The target was CspD, a bacterial cold shock-like protein, from a family known for binding single-stranded nucleic acids.

Target sequence: MQTGKVKWFNNAKGFGFIIADEGPDEDLFAHYSAIQTDGYKSLKAGQLVKFETTPGPKGVHAVNIVPL

The site lay on strands bearing the aromatic residues Trp8, Phe15, Phe17 and Phe29, along with Asn10 and Gly59. Nearby loops supplied the charged Lys13, Glu26, Asp27 and Lys58.

The binder was a 125-residue nanobody, numbered sequentially along its chain rather than by an antibody scheme.

Starting sequence: QVQLVESGGGVVQTGDSLMLSCTVSGHTRYILALGWFRQTPRKQREFVAAIEVYIDSLIYGNSVKGRFTVSRDNAKNMVYLRMNSLKPEDTAVYFCAVKLPHSEADFGVEDFDYWGQGTQVTVSS

A model of the two together, with the target as the first chain:
Amino acid sequence: MQTGKVKWFNNAKGFGFIIADEGPDEDLFAHYSAIQTDGYKSLKAGQLVKFETTPGPKGVHAVNIVPL
Amino acid sequence: QVQLVESGGGVVQTGDSLMLSCTVSGHTRYILALGWFRQTPRKQREFVAAIEVYIDSLIYGNSVKGRFTVSRDNAKNMVYLRMNSLKPEDTAVYFCAVKLPHSEADFGVEDFDYWGQGTQVTVSS
Repeated sequence: MQTGKVKWFNNAKGFGFIIADEGPDEDLFAHYSAIQTDGYKSLKAGQLVKFETTPGPKGVHAVNIVPL
Repeated sequence: QVQLVESGGGVVQTGDSLMLSCTVSGHTRYILALGWFRQTPRKQREFVAAIEVYIDSLIYGNSVKGRFTVSRDNAKNMVYLRMNSLKPEDTAVYFCAVKLPHSEADFGVEDFDYWGQGTQVTVSS
């Protein structure tokens, strides 16, 4: 698992992007279903997170996202 | 580093249909939205339609809703605008545009990062 920060997240649309603390400066797609919380699945700009990455045709996706 | 080339413009009659195409090339990963805008002389570019790539959402401007359809072909890196029931008011230069994930801002002209050179559509009365 790696760490990063939420760039922005649209709670109404259920997606946003994460920037990893280390590695390439690329936008990592974050869908609300990848957020690992017990309650309402949301993120906000600047939120610190742990996550994993998986490649995709539209770019790298963040998965197993844990708000810190 | 995204290049956009529109095609399919021309002169048509009121009530006709026309399909515009846009070839998207270069660094095409991480595209947030693919859009169409149009511009008449002395006016700002007007939003026409867009695809939100990650959620496959289609968005239309009020003046074209129900008449125009935006779509894409990922295998060919193409985006399309099918225009039905064309009116003289649809006469404009049509631009294809790409939005990157810099912000969650809406679909205004200032929110898109790369633009094509445009293709003219002229609808005769």

At the start, binder Leu32 (CDR1), Tyr54 and Ile55 (CDR2), and Pro101 and Glu104 (CDR3) covered the target's aromatic residues. Binder Tyr30 hydrogen-bonded to target Glu26, and binder Glu52 formed a salt bridge with target Lys13.

All structures and outcomes here were computed, and none was confirmed by experiment. Each design was compared with the parent sequence, meaning the best so far, and its mutations were kept only if it became the new parent.

## Design 1

For Y30N/A33I/Y54F, the predicted outcome was a large gain of affinity. In CDR1, Tyr30 had lain against target Glu26, Asp27 and Gly59. Asn30 instead hydrogen-bonded to the Asp27 backbone, keeping the main-chain bond to target Lys58. In CDR2, Phe54 gave up the tyrosine's hydrogen bond to the Lys58 backbone, stayed against target Phe17, Phe29 and Lys58, and added Gly59.

Binder Asp56 gained a salt bridge to Lys58, while binder Pro101 lost a backbone bond to target Lys7. Position 33 made no lasting contact before or after. No single mutation could be credited, and all three entered the parent sequence.

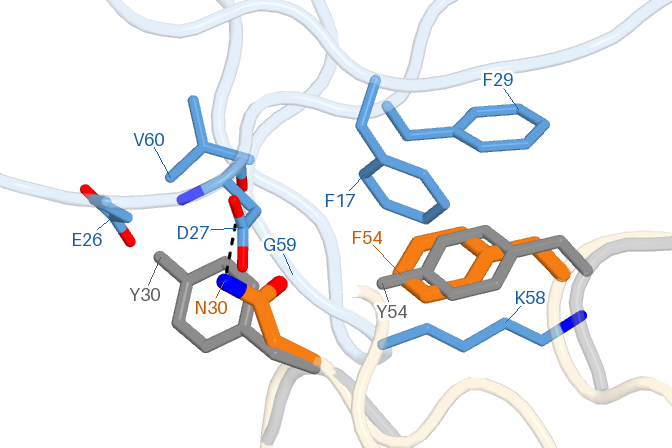
Y30N and Y54F, with old side chains in gray, new ones in orange, and target residues including Phe17, Asp27, Phe29 and Lys58 in blue. Each close-up shows one of several predicted models, with close polar atoms joined by dashes; a bond that most other predictions lack is treated as absent in the text.

## Design 2

The modelled effect of R29L was neutral for binding. Arg29 in CDR1 had only grazed target Glu26 and the stretch from Gly56 to Val60. Leucine settled against Lys58 and Gly59, but this closer fit brought no clear benefit, and the parent sequence stood.

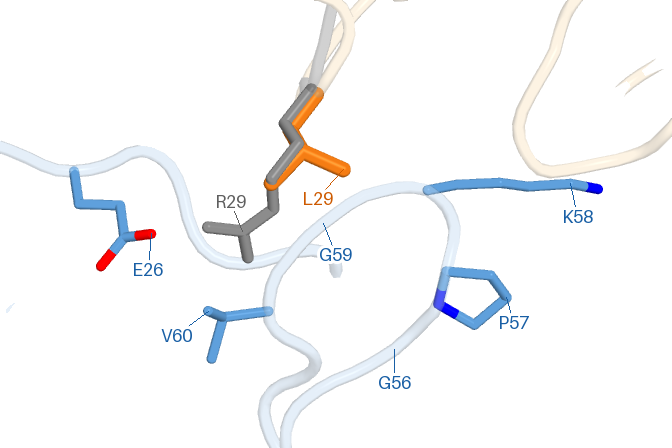
R29L beside target Pro57, Lys58 and Gly59.

## Design 3

Binding was evaluated for N30T/I55V/P101Q, which was predicted to hurt it badly. Thr30 lost the asparagine's bonds to target Asp27 and Lys58, and binder Phe54 slipped off target Gly59. Val55 still met target Phe15. In CDR3, Gln101 kept its contacts with target Trp8 and Phe17 and traded packing against Asp27 for a hydrogen bond, while binder Ala105 gained a backbone bond to target Lys13. The detachment of position 30 was a plausible cause, though not an isolated one.

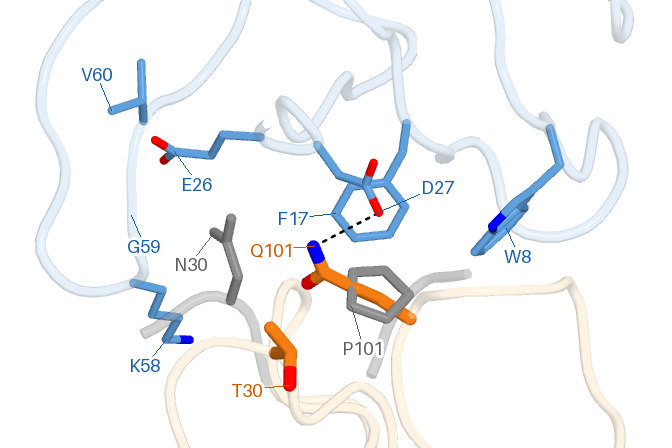
P101Q and N30T with target Trp8, Phe17, Asp27 and Lys58.

## Design 4

F54P/I55G/S103V amounted to a major downgrade in predicted binding. The model could not place the nanobody reliably, so the new contacts were unknown. Phe54 and Ile55 had covered target Phe15, Phe17 and Phe29, whereas Ser103 in CDR3 had only brushed Trp8. Proline and glycine probably removed much of that hydrophobic cover and may have reshaped CDR2.

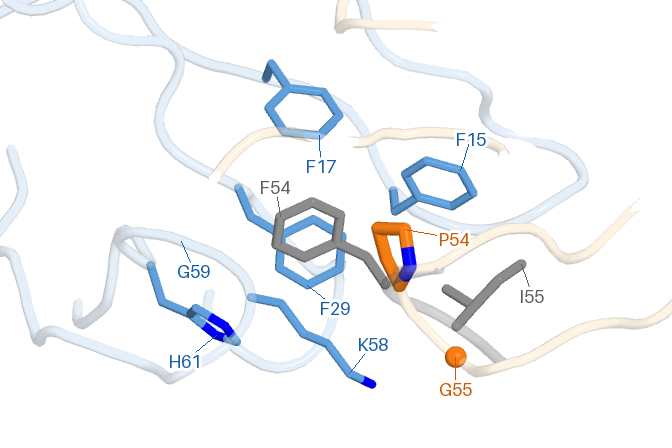
F54P and I55G overlaid on the parent's pose, near target Phe15, Phe17 and Phe29.

## Design 5

With N30H/E52D, binding dropped sharply, per the model. No dependable binding arrangement emerged. Histidine may have been unable to copy the bond from Asn30 to the target Asp27 backbone. Aspartate kept the charge of Glu52 in CDR2 but, being one carbon shorter, may have fallen short of target Lys13.

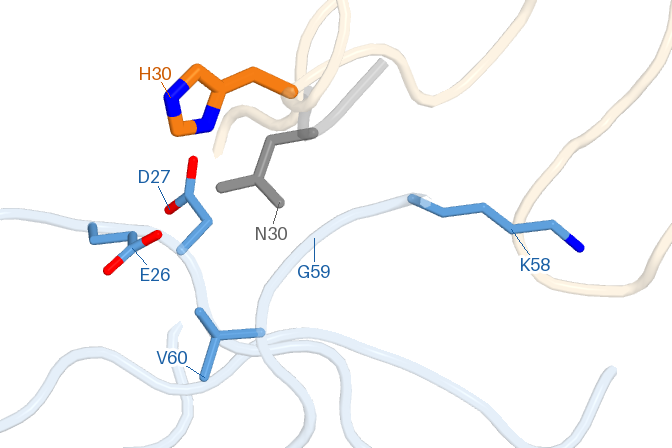
N30H overlaid on the parent's pose, near target Glu26, Asp27 and Lys58.

## Design 6

For R29L/L100R, the predicted outcome was a gain of affinity. Leu29 again replaced the arginine's glancing contacts with packing against target Lys58 and Gly59. Position 100 in CDR3 had no consistent target contact as either residue. Since R29L alone had been neutral, the gain presumably came from Arg100 or from the pairing, for reasons the contacts did not reveal. This became the parent sequence.

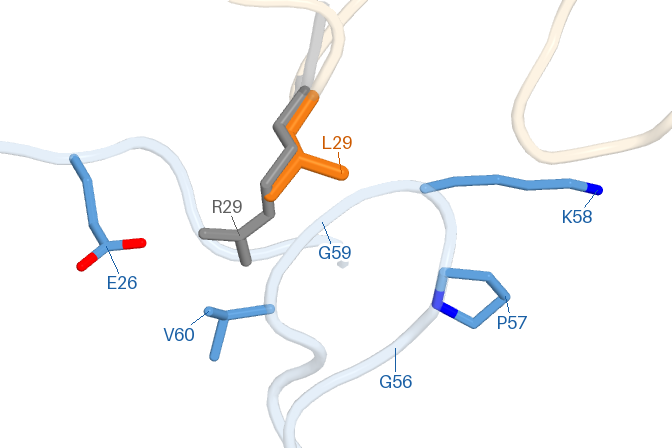
R29L against the target segment from Gly56 to Val60.

## Design 7

The computed effect of H102Y was neutral for binding. Histidine at this CDR3 position had skimmed target Lys7 and Trp8, and tyrosine did much the same while also brushing Asp27. Binder Ser103 gained a backbone hydrogen bond to Trp8, without evident benefit. The parent sequence was unchanged.

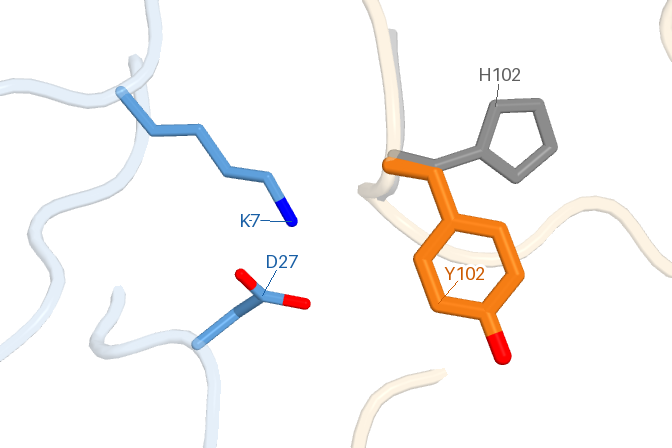
H102Y near target Lys7 and Asp27.

## Design 8

N30T/S103I was evaluated and greatly hurt predicted binding. The complex was too uncertain for its contacts to be read. Ser103 had little contact to lose, while Asn30 had tied CDR1 to target Asp27 and Lys58. A second setback with Thr30 cast suspicion on it, although a bulky isoleucine near target Trp8 could also have interfered.

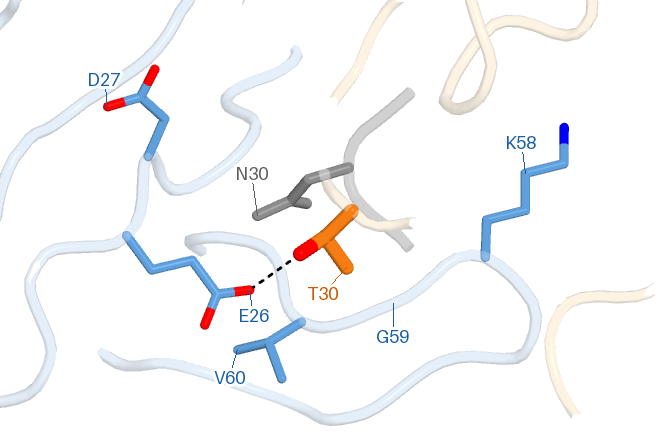
N30T near target Asp27, Lys58 and Gly59.

## Design 9

L32F/E52L/S103T was a steep downgrade to modelled binding. Phe32 met target Trp8, Phe15 and Phe17 just as leucine had, Thr103 remained marginal, and binder Phe54 picked up target His61. The clearest change was at position 52, where uncharged leucine lost the salt bridge to target Lys13 and only grazed Phe15. That was a likely contributor, though the other mutations could not be excluded.

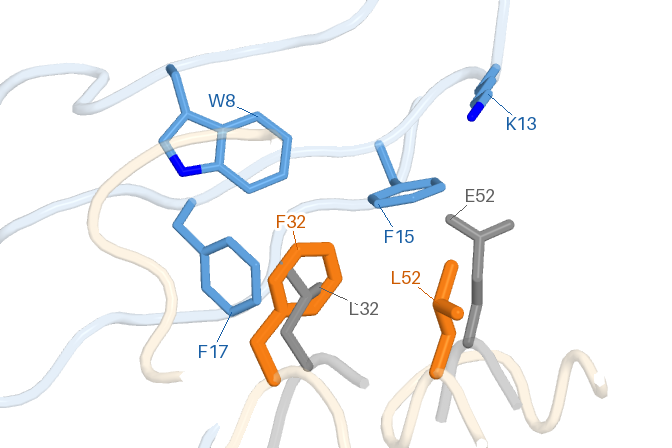
L32F and E52L with target Trp8, Lys13, Phe15 and Phe17.

## Design 10

With D56W/H102A, predicted binding fell. In CDR2, Trp56 rested against target Lys58 but could not replace the aspartate's salt bridge, and binder Phe54 lost target Gly59. Ala102 stayed at the fringe of the site, as histidine had. The missing charge pair seemed the likelier explanation.

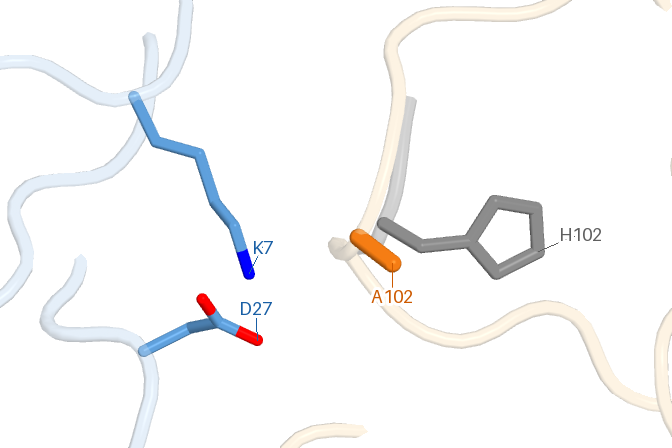
H102A near target Lys7 and Asp27.

## Design 11

For F54M, the predicted outcome was a large loss of affinity. Methionine retained target Phe17, Phe29 and Lys58 and reached Phe15, but gave up Gly59. CDR1 loosened too, as binder Leu29 and Asn30 lost their hold on Lys58. A flexible hydrophobic chain apparently could not stand in for a flat, rigid ring.

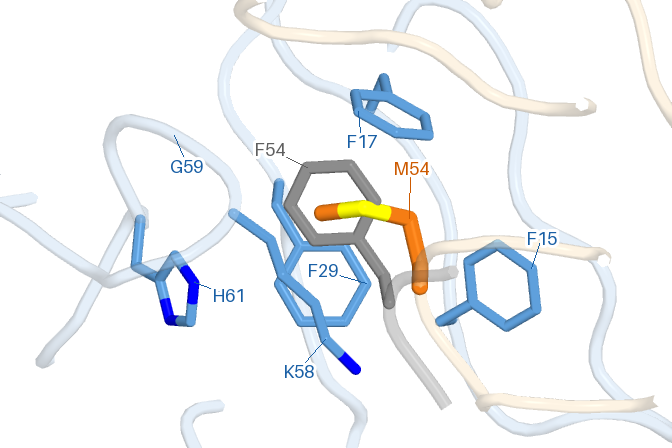
F54M among target Phe15, Phe17, Phe29, Lys58 and Gly59.

## Design 12

The modelled effect of L29I was strongly unfavorable for binding. Isoleucine made only faint contact with target Lys58 and Gly59, where leucine had packed, and binder Phe54 also left Gly59. Arginine had been tolerated here with similarly faint contact, so lost packing was an incomplete explanation. Branching next to the backbone may have disturbed CDR1.

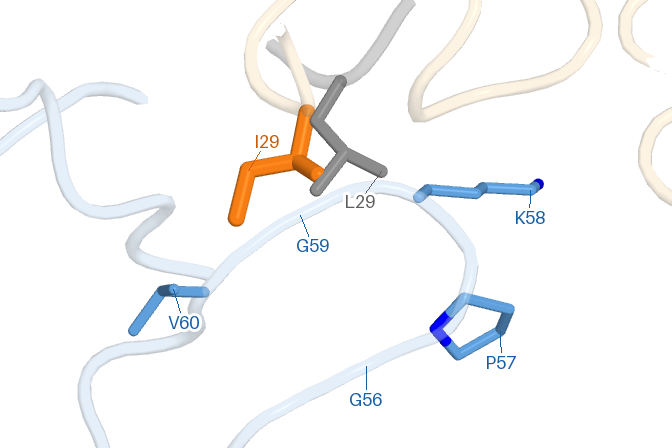
L29I beside target Pro57, Lys58 and Gly59.

## Design 13

Binding was evaluated for N30Y/F54Y, which was predicted to hurt it. The restored Tyr30 hydrogen-bonded to target Glu26 and the Val60 backbone instead of the Asp27 backbone. Tyr54 regained its bond to the target Lys58 backbone but left Gly59, and binder Asp56 lost its salt bridge. The hydroxyl bonds apparently did not repay what they displaced. This suggested that N30, F54 or both had contributed to the gain in design 1.

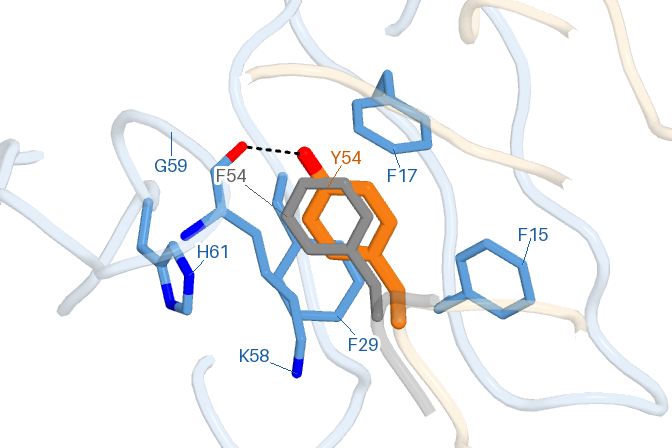
F54Y with target Phe17, Phe29, Lys58 and Gly59.

## Design 14

E104Y was a neutral mutation for predicted binding. In the parent sequence, Glu104 of CDR3 lay against target Trp8 and Asn10 and hydrogen-bonded to the latter. Tyrosine left Asn10 and spread over Trp8, Lys13 and Phe15. Broader packing seemed to offset the lost polar contact, and Glu104 was retained.

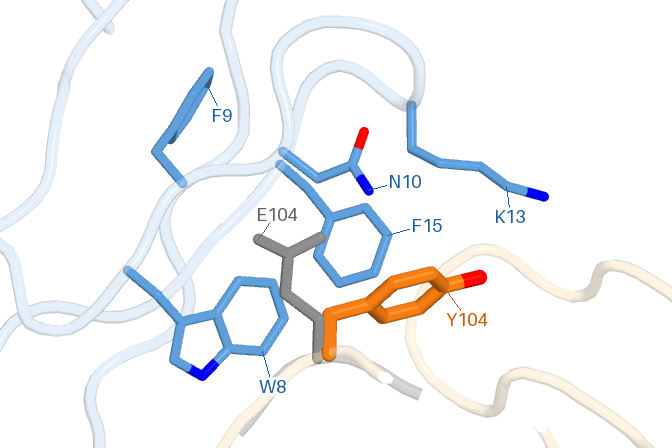
E104Y with target Trp8, Asn10, Lys13 and Phe15.

## Design 15

With F54G, binding dropped steeply, per the model. No trustworthy complex was obtained. Glycine removed the ring that had spanned target Phe17, Phe29, Lys58 and Gly59, probably leaving a cavity and a more mobile CDR2. As with methionine, a change at this position alone was enough.

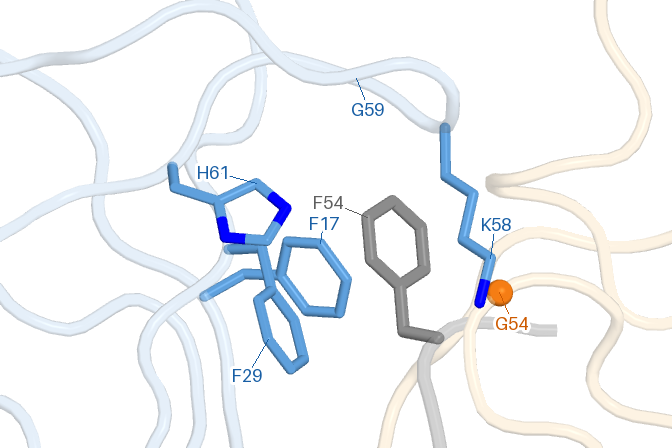
F54G overlaid on the parent's pose, near target Phe17, Phe29 and Lys58.

## Design 16

For I55L/P101W, the predicted outcome was a large loss of affinity. The nanobody's placement was again unresolved. Ile55 had rested on target Phe15, and Pro101 had fitted against Phe17 and Asp27 while its backbone bonded to Trp8. Tryptophan may have been too large for that space, but the change of shape at position 55 was not tested separately.

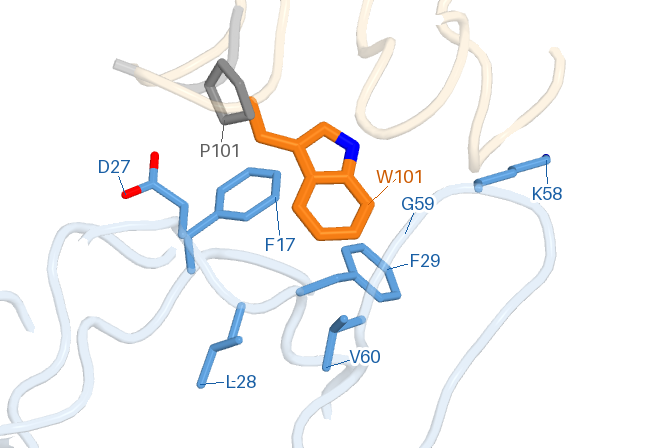
P101W near target Phe17, Asp27 and Phe29.

## Design 17

The computed effect of E104I was unfavorable for binding. Isoleucine still touched target Trp8 and Asn10 but could not form the glutamate's hydrogen bond to Asn10. Unlike tyrosine, it reached nothing new. The position therefore seemed to need either that bond or wider coverage.

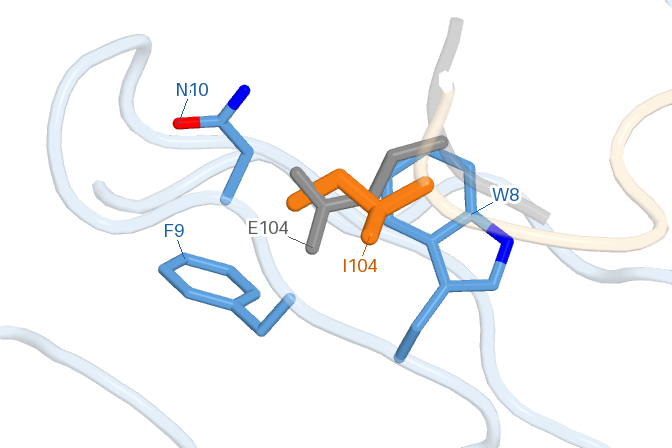
E104I beside target Trp8, Phe9 and Asn10.

## Design 18

L32I was evaluated and hurt predicted binding. Leu32 had touched target Trp8, Phe15 and Phe17, and its isomer missed Phe15. Binder Phe54 also lost target Gly59, and a new backbone bond from binder Ser103 to Trp8 did not compensate. With hydrophobicity nearly unchanged, side-chain shape was the likely cause.

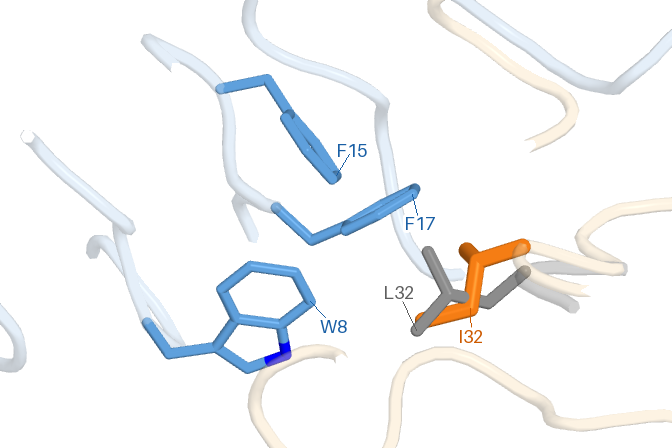
L32I against target Trp8, Phe15 and Phe17.

## Design 19

A105P was an upgrade to predicted binding. Ala105 in CDR3 had made no sustained contact, whereas proline packed against target Trp8, Lys13 and Phe15. The backbone bond from Ser103 to Trp8 also appeared, but it had accompanied neutral and unfavorable outcomes in designs 7 and 18. The new packing, perhaps with a stiffer loop, was the better explanation. The mutation was kept.

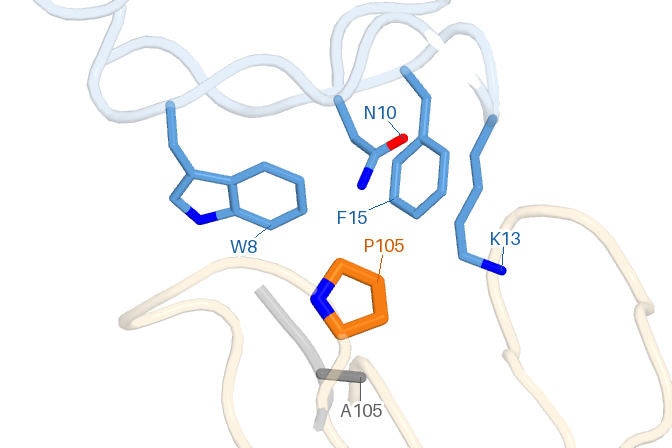
A105P with target Trp8, Asn10, Lys13 and Phe15.

## What the predictions favored

Design 19 was the best overall, carrying R29L/Y30N/A33I/Y54F/L100R/A105P. Its interface was confidently modelled, and its predicted binding was far better than that of the starting sequence.

Final sequence: QVQLVESGGGVVQTGDSLMLSCTVSGHTLNILILGWFRQTPRKQREFVAAIEVFIDSLIYGNSVKGRFTVSRDNAKNMVYLRMNSLKPEDTAVYFCAVKRPHSEPDFGVEDFDYWGQGTQVTVSS

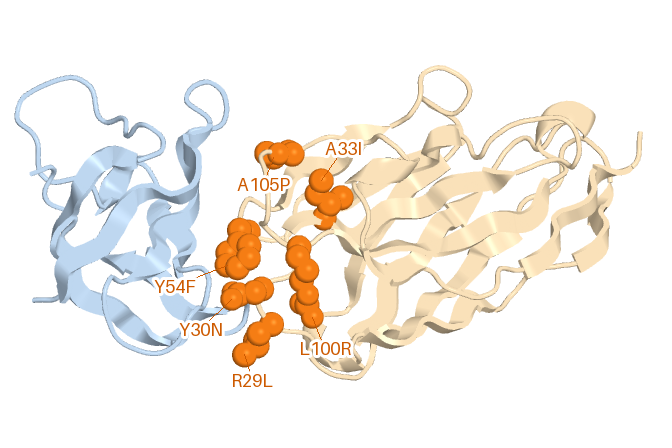
The final complex, with the target in pale blue, the binder in pale orange and the side chains that differ from the start as orange spheres.

The predictions favored well-fitted hydrophobic cover for the target's aromatic face. Binder Phe54 lay over Phe17 and Phe29, and every design that cost it contact with target Gly59 scored below its parent. Binder Leu32 spanned Trp8, Phe15 and Phe17, Ile55 met Phe15, and the compact Pro101 and Pro105 brought CDR3 against the same face.

Around that core, they favored binder Asn30 for the backbone of target Asp27 and Lys58, and the acidic Glu52 and Asp56 for target Lys13 and Lys58. Evidence for these, as for Ile55 and Pro101, came only from combined mutations. Binder position 104 accepted glutamate or tyrosine, and position 102 histidine or tyrosine. Ile33 and Arg100 were carried along without a visible role in contact.

The clearest changes to avoid were methionine or glycine at binder position 54 and isoleucine at 29, 32 or 104. In the models, this site rewarded side-chain shape more than hydrophobicity alone.